Biochemist: The target is an RluA family pseudouridine synthase from Candidatus Saccharibacteria: MIGARTPEAFELLKKQFSQHLAKKTYIAIVDGTPSLSTAKIDVPIGRNPAAPSTFRPDPKGKPAQTVYQTLASNGILSAIKLCPQTGRTHQLRVHMKHLGVPIHGDRVYSKAADRLYLHAYKLEITTQPGKRQTFTAPLPSEFTDLFPELNNESNL

The starting minibinder is: NKKEEERKEIFTLFMQLLEILIDEDDDDEMDEILIALSYALNELLKFGDKKDIKEVIKLAEKVYEKLKRSRGGGSPQAQQMRQIIDKLKESLKQ

Predicted starting complex, target first:
Amino acid sequence: MIGARTPEAFELLKKQFSQHLAKKTYIAIVDGTPSLSTAKIDVPIGRNPAAPSTFRPDPKGKPAQTVYQTLASNGILSAIKLCPQTGRTHQLRVHMKHLGVPIHGDRVYSKAADRLYLHAYKLEITTQPGKRQTFTAPLPSEFTDLFPELNNESNL
Amino acid sequence: NKKEEERKEIFTLFMQLLEILIDEDDDDEMDEILIALSYALNELLKFGDKKDIKEVIKLAEKVYEKLKRSRGGGSPQAQQMRQIIDKLKESLKQ
């Protein structure tokens, strides 16, 4: 069985997820413009009983927090930096819908388009004791075509 | 050398993430691990080592079957794993 090469590293990696220690940065394009350019969404999320494959804001749900920053807006769409502080299922999609600015192309919580405009840009995670690694994924061109400001990666 | 060590590290990370998914039953933890897999996938594909990719597909298919069995084939987790496997298989065609 190919698995953990060092038991300590494998258990540390499991801990990253069970304790939400992985730091995640997403870039999204949303429909509309958030009323606040930067804020923290602190809204619990639960499974939707009427549509069990979907999720919704729920005061009795699991705690969920998302920090966001508006990077650019054209009056119809906005580019948003999203930093979830928790890892609930569909958290970013549910939170942005909750704000009234659903992720562009979200066929579950809004209206489908050529794709879901949510991109996992950066992950910072401890992979071994004393080794904190950062992984980045370049933005697809359809994001930077809509918002050329996103080509300046120093703001992301 | 440094490139070879980086390749081995990303392969090991990807395999470890898949191993965690085999035994994990918490939806939120599975979703976070699947997100990490997506990042590691980008790195794995940059190296493009076909032996690594073939080995990864073997384990990923096992994980997909577990997700299908435990969550259903239409579940977000099973669909995301299928997408990861499809990208891995596409990379072998090139």
């Amino acid at each position: 069985m190919i698995g953990a090469r060092t038991p300590e590293a494998f258990e540390l990696l499991k801990k990253q997820f069970s304790q939400h220690l992985a730091k995640k940065t997403y870039i999204a394009i949303v429909d509309g413009t958030p009323s606040l350019s930067t804020a923290k969404i602190d809204v619990p999320i639960g499974r939707n009983p009427a549509a069990p494959s979907t999720f919704r804001p729920d005061p009795k749900g699991k705690p969920a927090q998302t920090v966001y920053q508006t990077l650019a807006s054209n009056g119809i769409l906005s580019a948003i930096k999203l930093c979830p502080q928790t890892g609930r299922t569909h958290q970013l999609r549910v939170h942005m819908k909750h704000l009234g600015v659903p992720i562009h192309g979200d066929r579950v919580y809004s209206k489908a388009a050529d794709r879901l405009y949510l991109h996992a840009y950066k992950l910072e995670i401890t992979t071994q004791p004393g080794k904190r690694q950062t992984f980045t994924a370049p933005l697809p061109s359809e994001f930077t075509d809509l918002f050329p400001e996103l080509n300046n990666e120093s703001n992301l | 050398n440094k490139k070879e060590e980086e390749r081995k590290e990303i392969f090991t990370l990807f395999m470890q993430l898949l191993e965690i998914l085999i035994d994990e039953d918490d939806d939120d933890e599975m979703d976070e691990i699947l997100i990490a897999l997506s990042y590691a996938l980008n790195e794995l594909l940059k190296f493009g080592d076909k032996k690594d990719i073939k080995e990864v597909i073997k384990l990923a298919e096992k994980v997909y079957e577990k997700l299908k069995r435990s969550r259903g084939g239409g579940s977000p987790q099973a669909q995301q794993m299928r997408q990861i496997i499809d990208k891995l298989k596409e990379s072998l065609k090139q």

Structural biologist: None of these binders has been made or assayed; all structures and binding effects are predictions.

Biochemist: Do the binder edits I20L and E43D sacrifice binding strength?

Structural biologist: Yes, predicted strength falls. Leu20 keeps isoleucine's contacts with target Phe10, Leu13 and Lys14 and adds Phe17, while Asp43 still meets target Phe135. These contacts don't explain the loss.

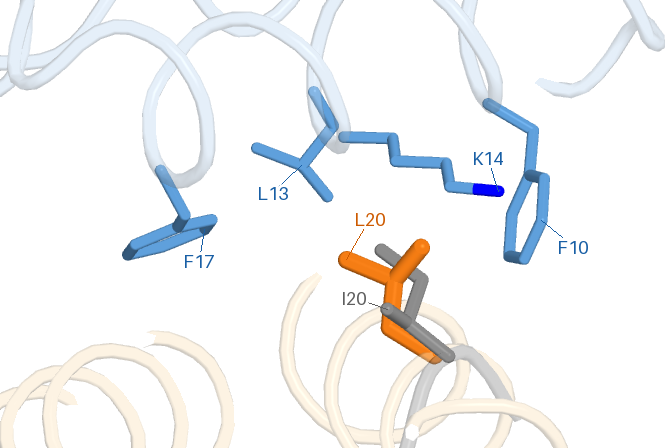
I20L beside target Phe10, Leu13, Lys14 and Phe17, with the old side chain gray, the new orange and the target blue. The close-ups each come from a single predicted structure, whose polar contacts are dashed; a bond that most other predictions lack is treated as absent in the text.

Biochemist: Would I20K with E43F strengthen the grip?

Structural biologist: No, the modelled grip is far weaker, with no reliable placement of the binder. Lysine probably suits Ile20's largely hydrophobic site poorly, though the bulkier Phe43 may contribute.

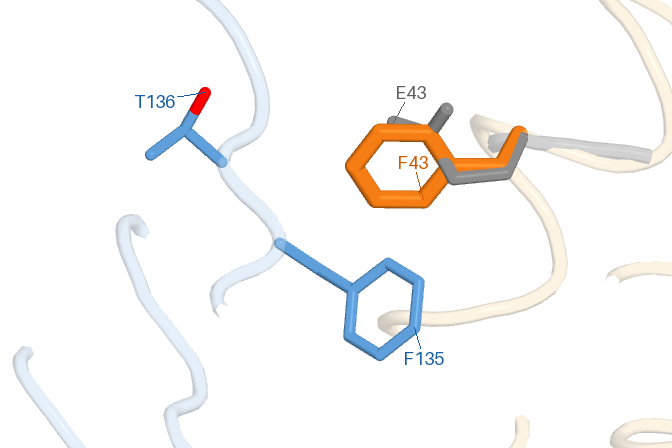
E43F near target Phe135 and Thr136, overlaid on the earlier pose.

Biochemist: Should M15E and I20P go into affinity maturation?

Structural biologist: No, they seem to undermine predicted binding severely, leaving the pose uncertain. Binder Met15 has no stable target contact, so I suspect proline, which disrupts helices and removes Ile20's packing.

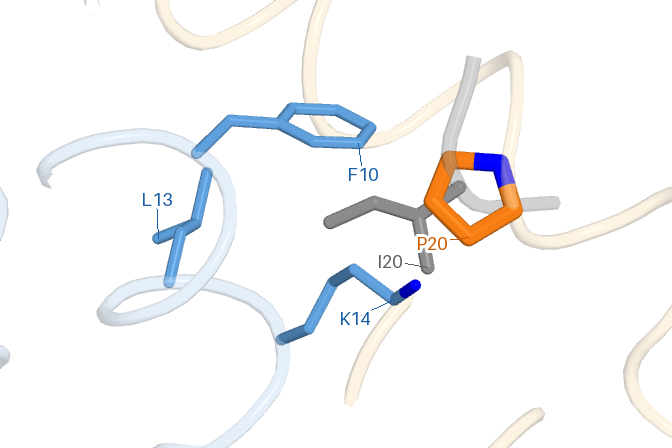
I20P near target Phe10, Leu13 and Lys14, overlaid on the earlier pose.

Biochemist: Do D27E and E32I cost strength?

Structural biologist: Yes, predicted strength drops, and the binder shifts. Position 27 loses its salt bridge to target Arg47. Ile32 lies against target Lys24, Tyr26 and Leu123, but cannot reproduce glutamate's salt bridge to Lys24 or hydrogen bonds to His20 and Gly87. Those polar losses may be responsible.

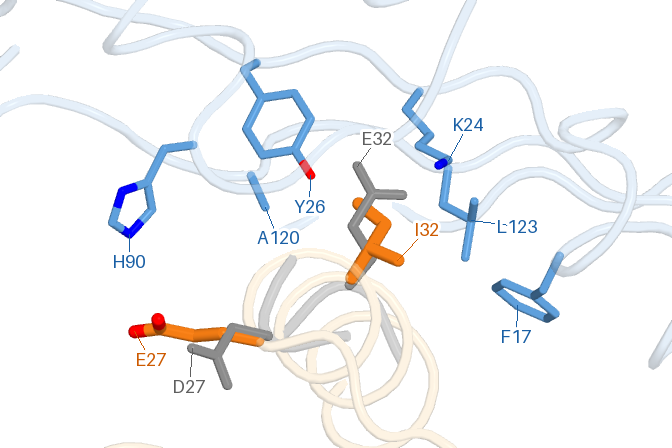
E32I and D27E near target Lys24, Tyr26, His90 and Leu123, with the old binder overlaid on the new pose.

Biochemist: Would D31N and Y39H tighten the hold?

Structural biologist: Yes, computed binding strengthens, making this the incumbent. Asn31 keeps the hydrogen bond to target Thr89. His39 gives up tyrosine's hydrogen bonds to the target backbone but still contacts Ala120 through Leu123 and Phe135. Those bonds look dispensable, though neither edit can be credited alone.

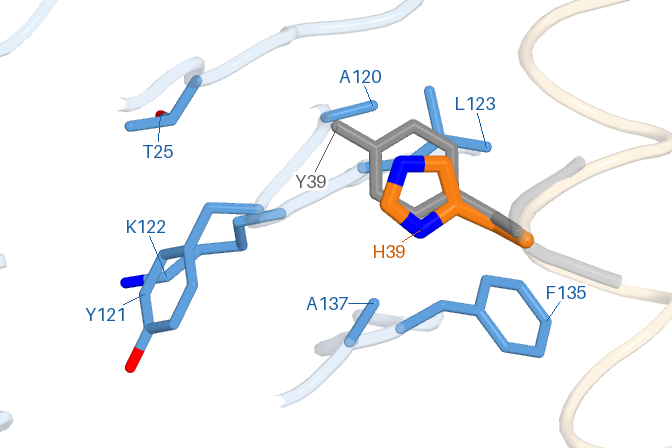
Y39H beside target Thr25, Ala120 through Leu123, and Phe135.

Biochemist: Do H39L and A40V belong in the maturation round?

Structural biologist: Yes, they boost predicted binding, and both carry forward. Leu39 trades target Tyr121 for Thr136 and Ala137, while Val40 reaches target Phe135, which alanine doesn't steadily touch. Better hydrophobic coverage of these strands is a plausible reason.

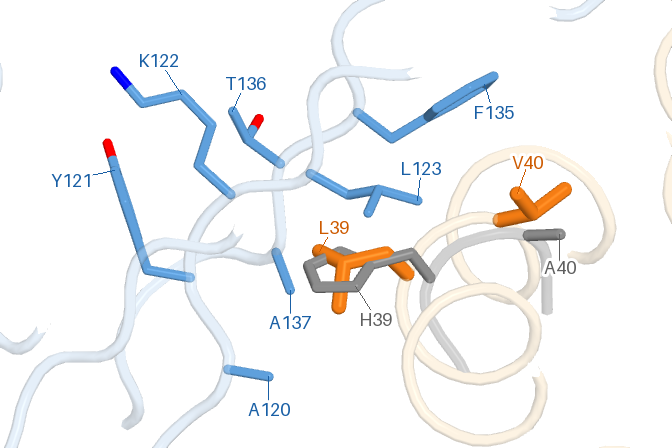
H39L and A40V against target Ala120, Leu123, Phe135 and Ala137.

Biochemist: Do T12S and D23E give up strength?

Structural biologist: No, predicted strength is preserved, and the incumbent stays. Ser12, like threonine, only grazes the target loop around Gly3 and Arg5, and Glu23 just brushes target Lys14. Such marginal contacts probably contribute little.

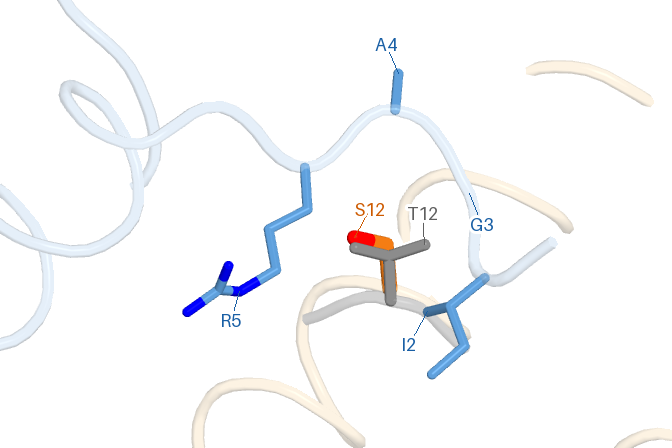
T12S near target Ile2, Gly3, Ala4 and Arg5.

Biochemist: Would I20M and P76G improve the grip?

Structural biologist: No, modelled binding stays roughly where it is. Met20 keeps Ile20's partners and adds target Phe17, so a flexible hydrophobic chain seems acceptable. Gly76 loses only proline's faint contact with target Thr89 and His90.

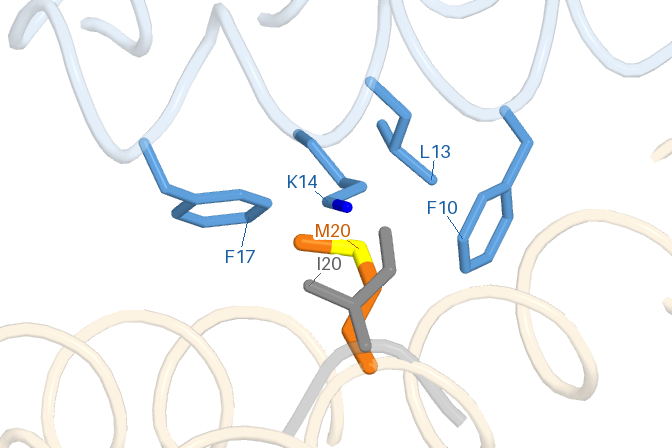
I20M among target Phe10, Leu13, Lys14 and Phe17.

Biochemist: Should Q16L and E43D go into maturation?

Structural biologist: They're optional; predicted binding seems unaffected, so the incumbent stands. Leu16 adds target Arg5 and Ala9 to glutamine's Phe10 and Leu13, and Asp43 retains Phe135. Tolerance of E43D here hints that I20L caused the earlier loss, though the background differs.

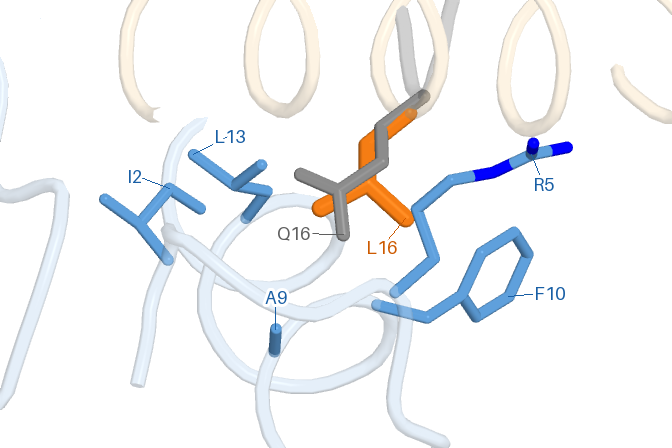
Q16L beside target Arg5, Ala9, Phe10 and Leu13.

Biochemist: Do T12D and N31Y sacrifice strength?

Structural biologist: No, computed strength holds without improving. Asp12 settles against target Arg5. Tyr31 exchanges hydrogen bonds to target Gly87 and Thr89 for packing on Thr89 and His90, perhaps an even trade.

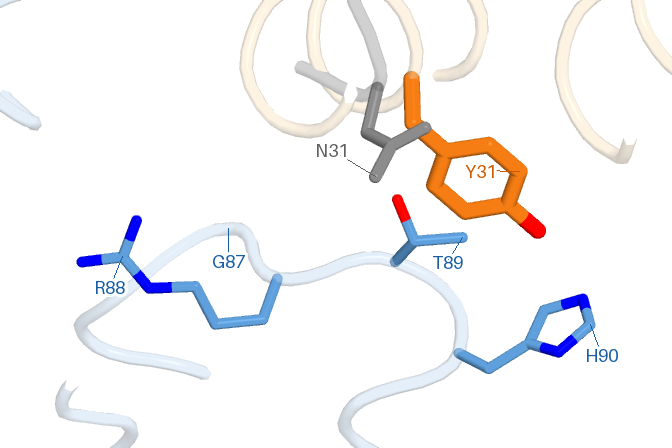
N31Y beside target Gly87 through His90.

Biochemist: Would I35P with A36E strengthen binding?

Structural biologist: No, the predicted grip weakens sharply. Pro35 largely loses isoleucine's packing on target Lys24 and Tyr26, and probably distorts the second helix. Glu36 gains a salt bridge to Lys24, but puts charge beside target Phe17 and Leu123, where alanine rests against Phe17 alone.

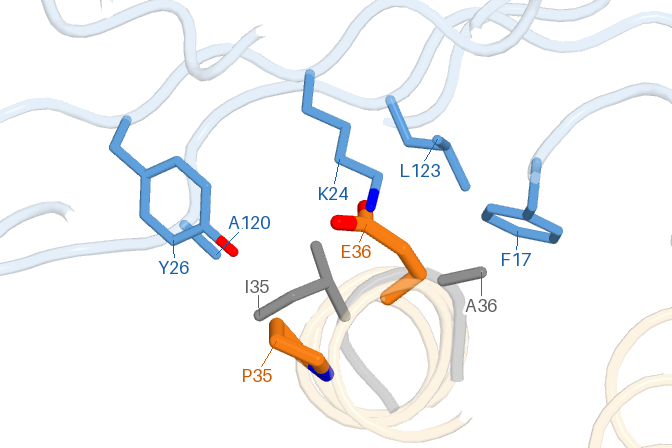
A36E and I35P near target Phe17, Lys24, Tyr26 and Leu123.

Biochemist: Are L17R and N31I worth maturing?

Structural biologist: No, predicted binding suffers badly, and no dependable pose emerges. Ile31 cannot make asparagine's side-chain hydrogen bonds, but Tyr31 manages without those contacts. The likelier cause is charged arginine replacing Leu17 against hydrophobic target Leu13 and Phe17.

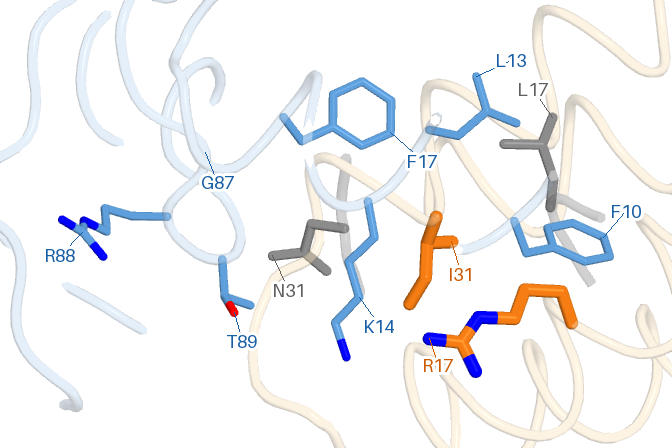
N31I and L17R near target Leu13, Phe17, Gly87 and Thr89.

Biochemist: Do D27W and N42W cost binding strength?

Structural biologist: Yes, a great deal in the predictions. Trp27 loses aspartate's light contacts, while Trp42 extends asparagine's reach from target Ala137 to Pro138. Binder Glu9 and Leu13 lose their hold on target Lys131, Thr127 and Phe135, suggesting that the added bulk disturbs the first helix's seating.

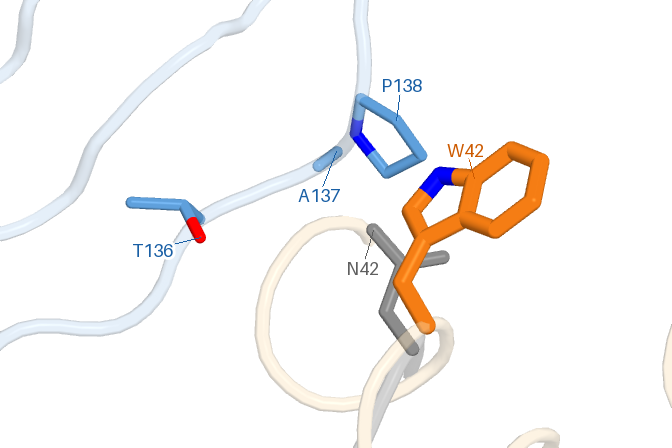
N42W beside target Thr136, Ala137 and Pro138.

Biochemist: Would Q16M and D28G strengthen the grip?

Structural biologist: Yes, predicted binding strengthens, giving a new incumbent. Met16 adds target Arg5 and Ala9. Gly28 surrenders salt bridges to target Lys62 and Arg88, but binder Asp27 takes them over. Leu16 makes the same contacts as Met16 without a gain, so this loop-side rearrangement may matter; neither edit is isolated.

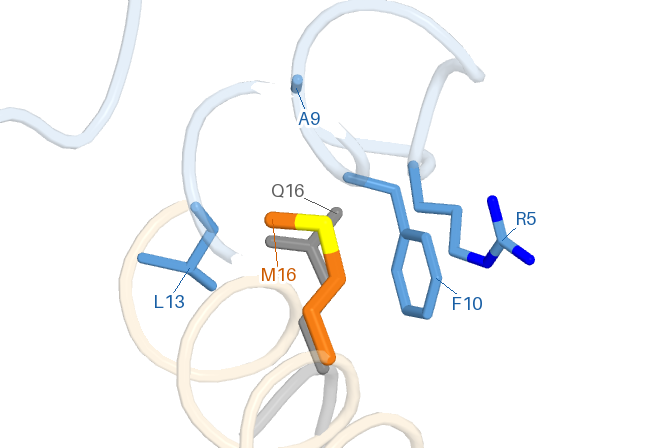
Q16M against target Arg5, Ala9, Phe10 and Leu13.

Biochemist: Should I20T and A36V enter the maturation round?

Structural biologist: No, they seem to undermine modelled binding heavily. Smaller, polar Thr20 keeps target Phe10 but loses Leu13 and Lys14. Val36 adds target Leu123, possibly crowding alanine's spot, and binder Asp27's salt bridges disappear.

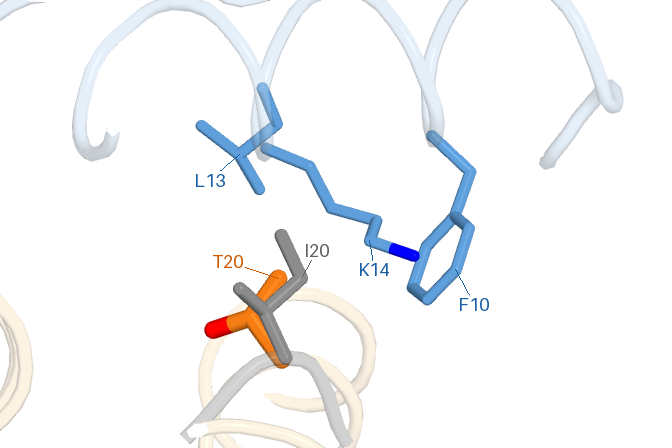
I20T near target Phe10, Leu13 and Lys14.

Biochemist: Do I10L and I22Y sacrifice strength?

Structural biologist: No, predicted strength is preserved, so nothing is replaced. Leu10 loosens isoleucine's contact with target Phe135, apparently at little cost, and binder position 22 has no lasting target contact with either residue.

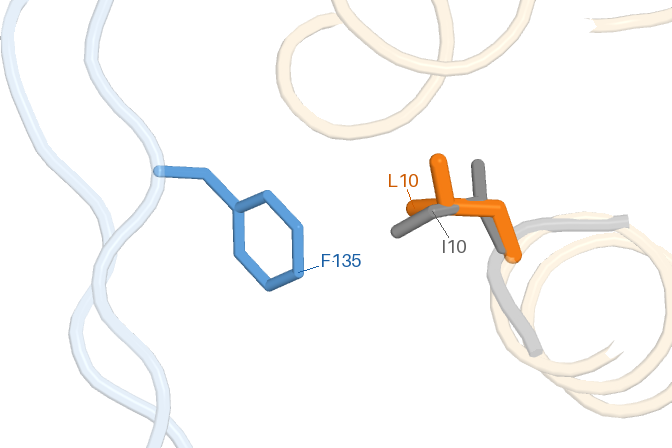
I10L near target Phe135.

Biochemist: Would L13M and A36L tighten the grip?

Structural biologist: No, the computed grip is much weaker. Met13 keeps target Thr127 and Phe135 but loses the target's Leu13. Leu36 adds target Leu123, Ile125 and Phe135, yet may wedge the surfaces apart. Every enlargement of Ala36 accompanies a large loss, though always alongside another edit.

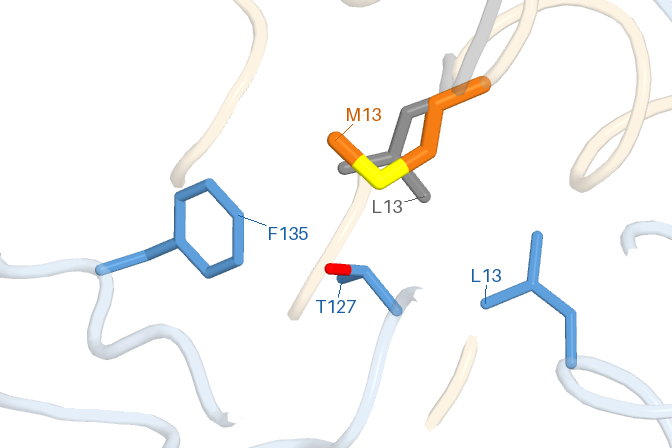
L13M beside target Leu13, Thr127 and Phe135.

Biochemist: Should K8R and E19Q go into maturation?

Structural biologist: They're optional, with predicted binding essentially unchanged. Arg8 loses only glancing contacts with target Ile2 and Gly3. Gln19 replaces the salt bridge to target Arg5 with a hydrogen bond and keeps Phe10, suggesting the charge is dispensable.

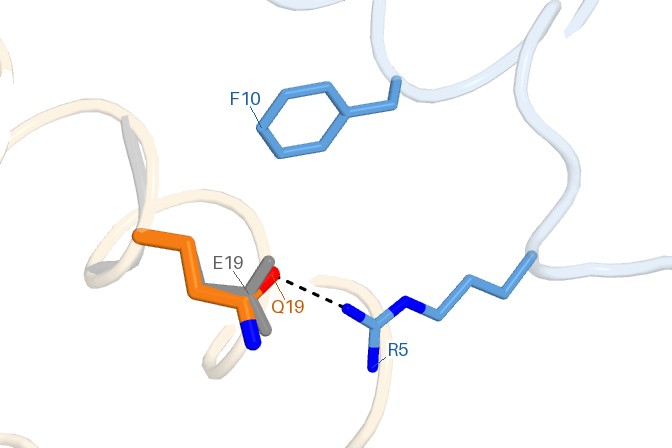
E19Q beside target Arg5 and Phe10.

Biochemist: Which design comes out best overall?

Structural biologist: The incumbent carrying Q16M, D28G, D31N, Y39L and A40V. It has a confidently modelled interface and is predicted to bind far better than the start: NKKEEERKEIFTLFMMLLEILIDEDDDGEMNEILIALSLVLNELLKFGDKKDIKEVIKLAEKVYEKLKRSRGGGSPQAQQMRQIIDKLKESLKQ

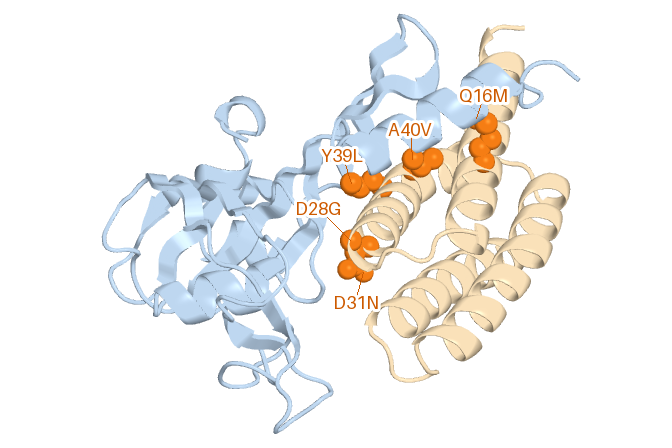
The final complex, with the target pale blue, the binder pale orange and changed side chains as orange spheres.

Biochemist: What does this target want from a binder?

Structural biologist: The predictions favor hydrophobic side chains on two helices. On the first, binder Leu13, Met16, Leu17 and Ile20 cover target Phe10, Leu13 and Phe17, with methionine also tolerated at 20. On the second, Ile35, Leu39 and Val40 cover the strands bearing target Tyr26, Leu123 and Phe135, while a small Ala36 sits against Phe17.

Around that core, they favor binder Glu32 paired with target Lys24, an acidic residue near target Lys62 and Arg88, and asparagine or tyrosine at binder position 31 beside target Thr89.

With the caveat that edits come in pairs, they argue against prolines in these helices, charge at binder positions 17 or 20, threonine and possibly leucine at 20, anything larger than alanine at 36, and tryptophans at 27 and 42 together.